An arginine on a helix of hepatocyte nuclear factor 1-alpha sits at the centre of this site, within reach of both chains of an antibody Fv. The target is the human protein's POU-specific atypical domain. All structures and effects described here come from computation, not from experiment.

Target sequence: KELENLSPEEAAHQKAVVETLLQEDPWRVAKMVKSYLQQHNIPQREVVDTTGLNQSHLSQHLNKGTPMKTQKRAALYTWYVRKQREVAQQFTHAGQ

Starting design: VH: QVQLQESGPGLVKPSETLSLTCTVSGFSVSSSYWHWVRQAPGKGLEWLGVISNGRYTNYNTPFTSRLTISVDTSKNQFSLKLSSVTAADTAVYYCARDKGALLDHWGQGTLVTVSS VL: EIVLTQSPDFQSVTPKEKVTITCRASQSVFIEMHWYQQKPDQSPKLLIKHIAFRHSGIPSRFSGSGSGTDFTLTINSLEAEDAATYYCQQTASPPLTFGQGTKLEIK

The predicted pose of the binder on its target:
Amino acid sequence: KELENLSPEEAAHQKAVVETLLQEDPWRVAKMVKSYLQQHNIPQREVVDTTGLNQSHLSQHLNKGTPMKTQKRAALYTWYVRKQREVAQQFTHAGQ
Amino acid sequence: QVQLQESGPGLVKPSETLSLTCTVSGFSVSSSYWHWVRQAPGKGLEWLGVISNGRYTNYNTPFTSRLTISVDTSKNQFSLKLSSVTAADTAVYYCARDKGALLDHWGQGTLVTVSS
Amino acid sequence: EIVLTQSPDFQSVTPKEKVTITCRASQSVFIEMHWYQQKPDQSPKLLIKHIAFRHSGIPSRFSGSGSGTDFTLTINSLEAEDAATYYCQQTASPPLTFGQGTKLEIK
Repeated sequence: KELENLSPEEAAHQKAVVETLLQEDPWRVAKMVKSYLQQHNIPQREVVDTTGLNQSHLSQHLNKGTPMKTQKRAALYTWYVRKQREVAQQFTHAGQ
Repeated sequence: QVQLQESGPGLVKPSETLSLTCTVSGFSVSSSYWHWVRQAPGKGLEWLGVISNGRYTNYNTPFTSRLTISVDTSKNQFSLKLSSVTAADTAVYYCARDKGALLDHWGQGTLVTVSS
Repeated sequence: EIVLTQSPDFQSVTPKEKVTITCRASQSVFIEMHWYQQKPDQSPKLLIKHIAFRHSGIPSRFSGSGSGTDFTLTINSLEAEDAATYYCQQTASPPLTFGQGTKLEIK
């Protein structure tokens, strides 16, 4: 199965959600992303593979709040938003 | 314009099966996923379940043994059957269209009373 | 399952006032928090999605905010037509759950 392509409207909406997250305190968002990975048993490797972020830098950002530039945070938050939408839609796809 | 309308008996006797149909117009029942939600009088909303692509269902845990949701593509309808009803199943029943797990179109609702 | 607790259960409000309704989740729902409006004798209507984004056709006086477990729906300058019951809803973890509702009435 190919990754689900987003309609132009959904893509624009997800981008708007990412922009909202970029305006928040980066450490607050980092803690939420870390909590999300823990709640869903998602290894950081999955995030690295999808976003191309450096694994050590990602770990330090999520665990210690080490600064991360806006473009890299945008990539992280894009993964975060899209993953949440994928999980939400799984409620309607019983084992397909 | 998408419209959903519930239909079925308004009165059901205890222990019998509650059966409702949602007629979809302005949109193909095959092109989306469809939910049932109910609301007991004076109470809040309770999600019952969803059917995807006319085949796969996901039911809220308390209803897994009593609830069946199905689709009739020839009539552009989907349906709910809830077996072994009691007074606790008295509620307004709503059908709704899924969009990304959000419910963007709802029927008017139909009250079903479970009474002797 | 994730329990959503709204506050207050009921509020009697004056037109043109700012109204705030809160929703607290029993565990983090991240961005997957949404709001529905149900006017008397009507079906629910999607109002706000993903914390803060108004659904198509929703007036700008409605706004949402929050994160994690604590979320707020705000109505700036309440209008008489806003008398309704408001429900938060989460899609972070199955099953889909709603808050118990907050009923707003006009004084």

Numbering is sequential along each chain, and binder residues are marked VH or VL. At the start that arginine, target R85, forms a salt bridge with VL E32 and hydrogen bonds with VL H50 and the backbone of VH G100.

The first candidate is VH T57->I, in CDR-H2, where the threonine only grazes target A94. Carrying it, the modelled complex appears far less stable than the start, which remains the working design. No reliable pose emerges, and so faint a contact does not explain the loss.

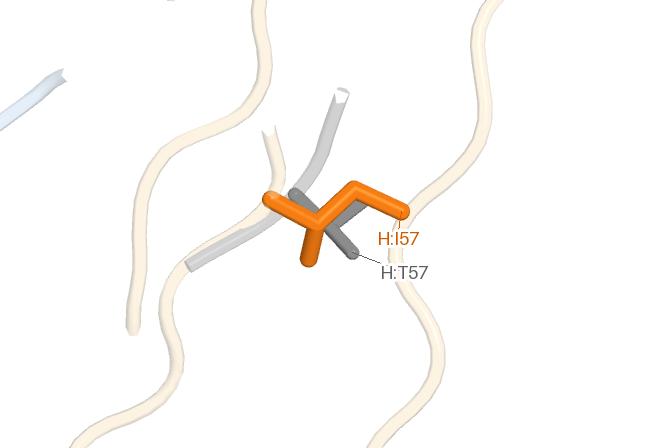
VH T57->I, with the old side chain gray and the new one orange; target residues, blue in close-ups, are too distant to be drawn here. Dashes in these pictures mark polar contacts in a single prediction; the description keeps to bonds found in a majority of the models.

Next comes VL F30->Y/E32->W/A92->L. In CDR-L1, VL F30 rests against target S35, Y36 and Q39, and VL E32 meets Q84 and R85; in CDR-L3, VL A92 brushes target H40, V87 and F91. Predicted binding shows a large loss, with no dependable pose. Trading a salt bridge for a bulky ring is a plausible cause, though the substitutions cannot be separated.

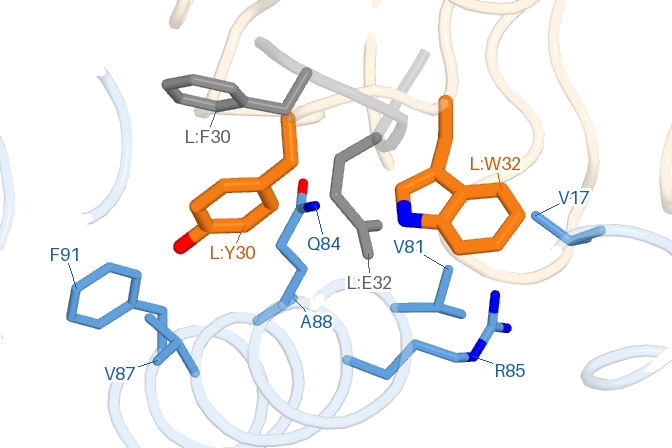
VL F30->Y/E32->W near target V81, Q84, R85 and F91.

VL F30->E replaces the same ring beside target S35, Y36 and Q39 with an acid. With it included, the binder is expected to track the working design closely, and it is not kept. The glutamate lies against target Y36 and Q84 and hydrogen bonds to Y80, so polar contact may compensate for lost aromatic packing.

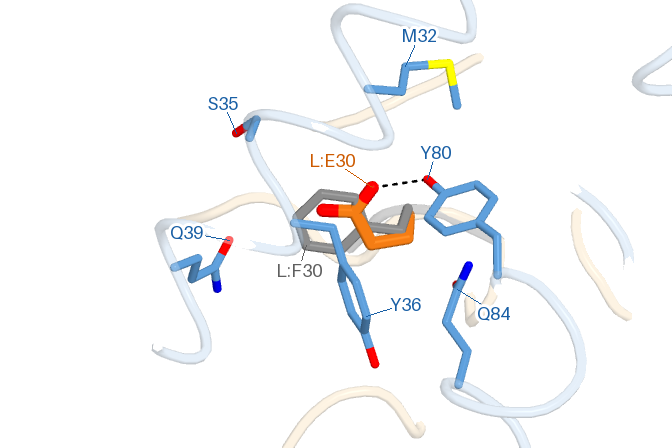
VL F30->E among target S35, Y36, Q39, Y80 and Q84.

VH G100->W adds a large side chain in CDR-H3, where glycine offers a backbone hydrogen bond to target R85. The binder bearing it is predicted to outperform the working design, and takes its place. The tryptophan reaches target L6, E10 and Q89. That added surface may help, or replacing flexible glycine may simply steady the loop.

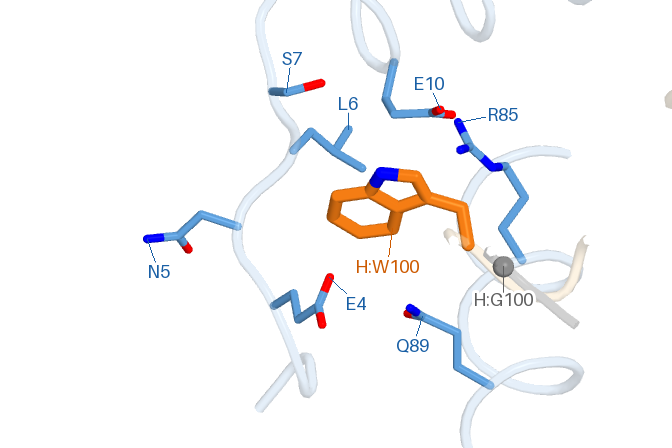
VH G100->W with target L6, E10, R85 and Q89.

VL S93->I alters a CDR-L3 serine in glancing contact with target F91. With this substitution, the computed complex appears much less stable than the working design. The binder cannot be placed with confidence; perhaps the branched side chain distorts the loop.

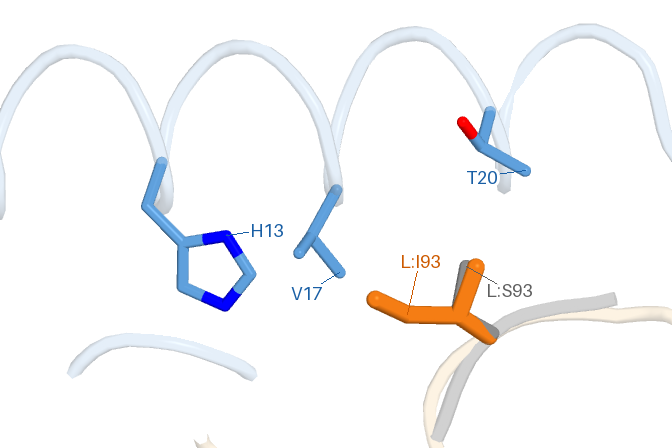
VL S93->I, with the old binder laid onto the new pose, near target H13, V17 and T20.

The next candidate is VH Y56->S/VL F30->D/VL P94->S. VH Y56 in CDR-H2 touches target Q96, VL F30 now spans target M32, S35, Y36, Q39 and Y80, and VL P94 in CDR-L3 leans on target F91. The result for predicted binding is a slight gain, and all three substitutions join the working design. VH S56 meets target A94, VL S94 retains F91, and VL D30 sits against target Y36 and Q84 while hydrogen bonding to Y80. That bond may contribute, but no single substitution can be credited.

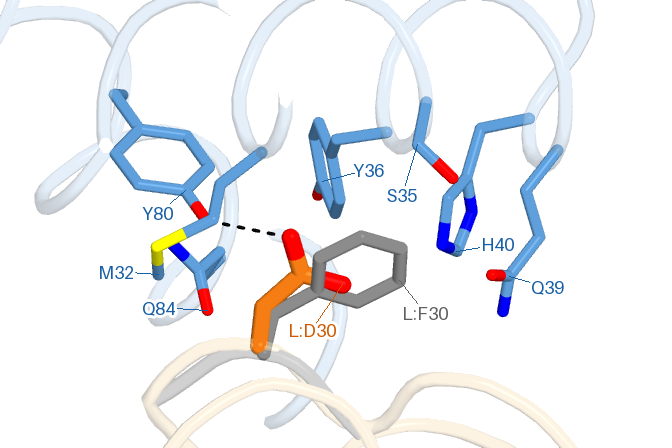
VL F30->D beside target Y36, Q39, Y80 and Q84.

VL E32->Q removes the charge from the residue that contacts target Q84 and pairs with R85. As long as it is included, the binder is expected to underperform the working design. Glutamine hydrogen bonds to the backbone of target Q84, but the salt bridge is gone. Because the two side chains are so alike in shape, the charge probably matters, and a new salt bridge between VH K99 and target E10 does not make up the difference.

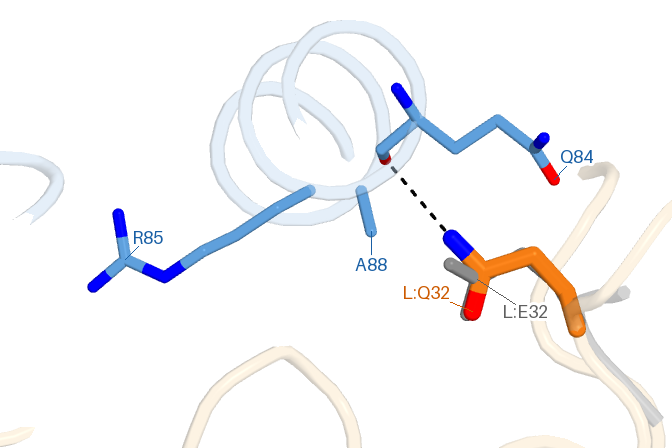
VL E32->Q with target Q84, R85 and A88.

VL H50->Y changes the CDR-L2 histidine that hydrogen bonds to target H13 and R85. In the prediction, this binder falls far short of the working design and finds no convincing pose. Tyrosine is likely too long to bridge the two helices as histidine does.

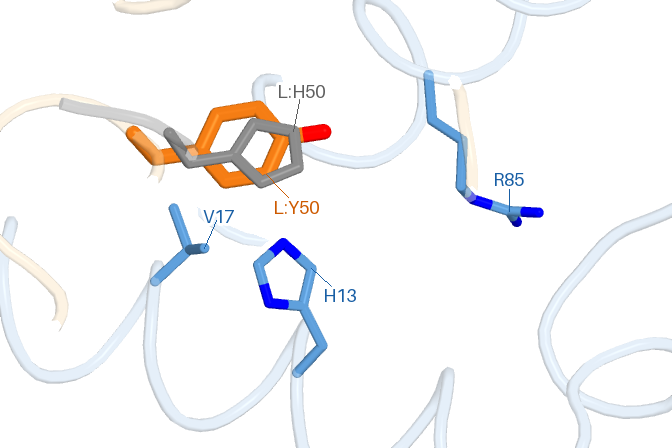
VL H50->Y with target H13, V17 and R85.

VH W100->D exchanges the tryptophan, which covers target L6, E10 and Q89 and bonds to R85 through its backbone, for a small acid. Carrying aspartate, the modelled complex appears more stable, and this becomes the working design. The backbone bond survives, but the packing disappears and the acid lies near the like-charged target E10, so the contacts do not explain the gain. Since two very different residues both improve on glycine, loop conformation may count for more than bulk.

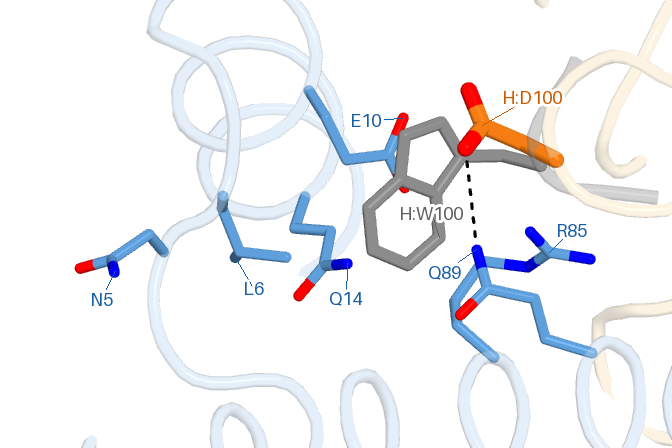
VH W100->D with target L6, E10, R85 and Q89.

VH L102->A shortens a CDR-H3 leucine that has no lasting contact with the target. Computed binding drops sharply relative to the working design, and the pose is uncertain. The leucine may support its loop or the pairing of VH with VL.

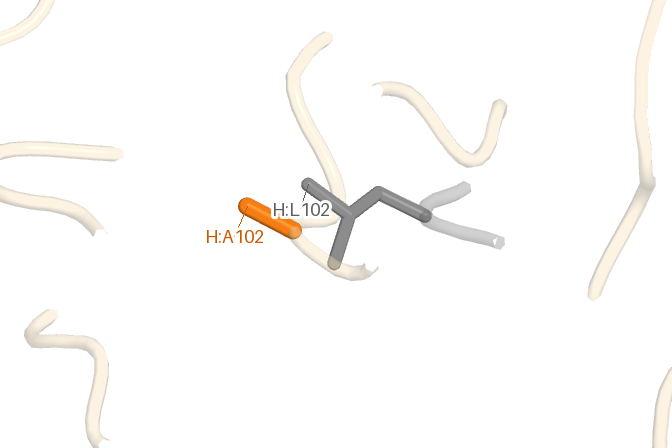
VH L102->A, with no target residue near enough to be drawn.

VL D30->Y puts a ring where aspartate contacts target Y36, Y80 and Q84. With tyrosine included, the binder is expected to match the working design, so aspartate stays. The tyrosine lies along target M32, S35, Y36 and Q39, hydrogen bonding to S35 and Q39. This patch seems to offer comparable alternatives: a ring along one helix, or an acid directed at target Y80.

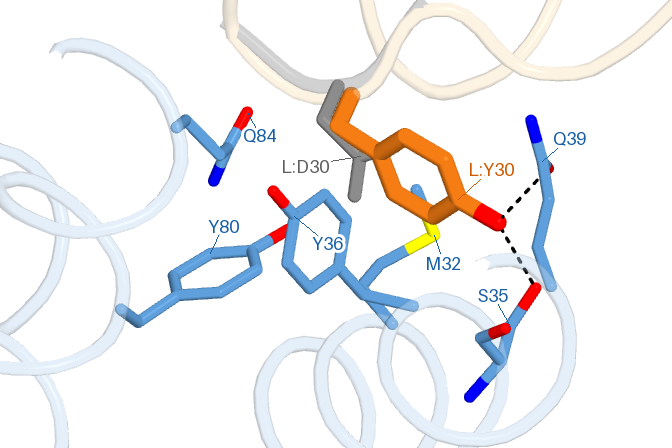
VL D30->Y among target M32, S35, Y36, Q39 and Y80.

VH S56->G/VH A101->Y/VL S94->Y involves three loops. VH S56 skims target A94 and G95, VH A101 nestles against target A88 and Q89, and VL S94 touches target F91. The binder bearing these is predicted to do far worse than the working design. No trustworthy pose shows why, though either tyrosine could crowd the target helix.

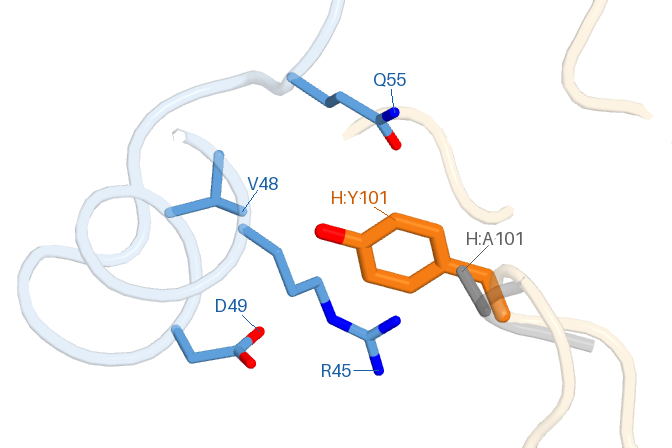
VH A101->Y, with the old binder laid onto the new pose, near target R45, V48, D49 and Q55.

In VH T57->S/VL D30->W/VL I31->N, the threonine lies at the fringe of target A94 and G95, and the aspartate bonds to target Y80. VL I31, in CDR-L1, fits against target V17, V81 and Q84, with a backbone hydrogen bond to Q84. Carrying all three, the modelled complex appears far less stable than the working design. Its arrangement is unresolved, but placing polar asparagine against two valines is one possible cause.

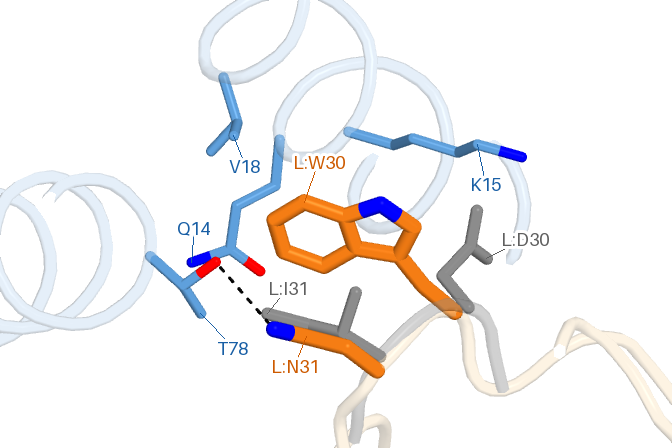
VL D30->W/I31->N, with the old binder laid onto the new pose, near target Q14, K15, V18 and T78.

VH N58->R/VL I31->D/VL E32->D changes the same isoleucine, the glutamate paired with target R85, and a CDR-H2 asparagine that touches target A94 and bonds to the backbone of F91. Predicted binding suffers a large loss against the working design, and no credible pose results. A charge against the valines, a shorter reach toward the target arginine and a lost hydrogen bond could each contribute.

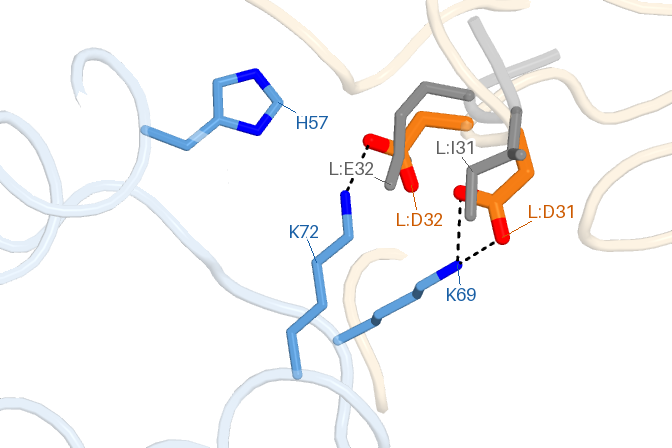
VL I31->D/E32->D, with the old binder laid onto the new pose, near target H57, K69 and K72.

The best design overall carries VH Y56->S/G100->D and VL F30->D/P94->S. It is predicted to bind far better than the start, with moderate confidence in the modelled interface.

Final design: VH: QVQLQESGPGLVKPSETLSLTCTVSGFSVSSSYWHWVRQAPGKGLEWLGVISNGRSTNYNTPFTSRLTISVDTSKNQFSLKLSSVTAADTAVYYCARDKDALLDHWGQGTLVTVSS VL: EIVLTQSPDFQSVTPKEKVTITCRASQSVDIEMHWYQQKPDQSPKLLIKHIAFRHSGIPSRFSGSGSGTDFTLTINSLEAEDAATYYCQQTASSPLTFGQGTKLEIK

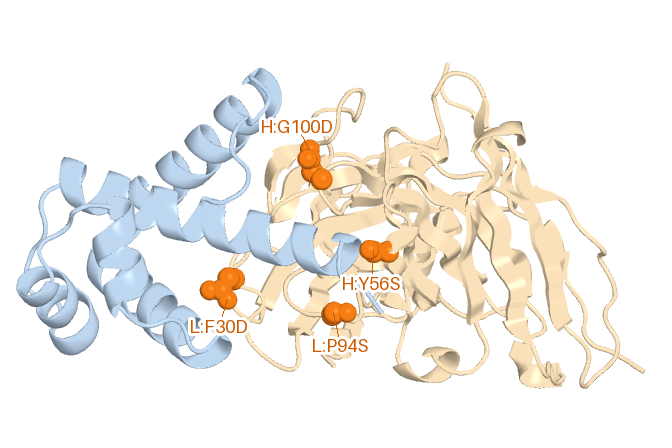
The whole final complex, with the target pale blue, the binder pale orange and the side chains that differ from the start as orange spheres.

The predictions favor a binder that surrounds target R85 with a glutamate at VL 32, a histidine at VL 50 that also reaches target H13, and a backbone hydrogen bond from VH 100. At VH 100, aspartate is preferred to tryptophan, and tryptophan to glycine. VL 30 is more permissive, accepting an acid or an aromatic ring.

The favored design also keeps hydrophobic VL I31 against target V17 and V81, small VH A101 against A88, small VL S94 against F91, and polar VH N58 at the backbone of F91, although these positions are varied only in combinations. VH Y33 on target H93 and VL F53 on target H13, A16 and V17 supply aromatic contacts that remain untested. The predictions argue against neutralizing VL E32, putting tyrosine at VL 50, introducing isoleucine at VH 57 or VL 93, or trimming VH L102 to alanine: a residue with little target contact is not necessarily free to change.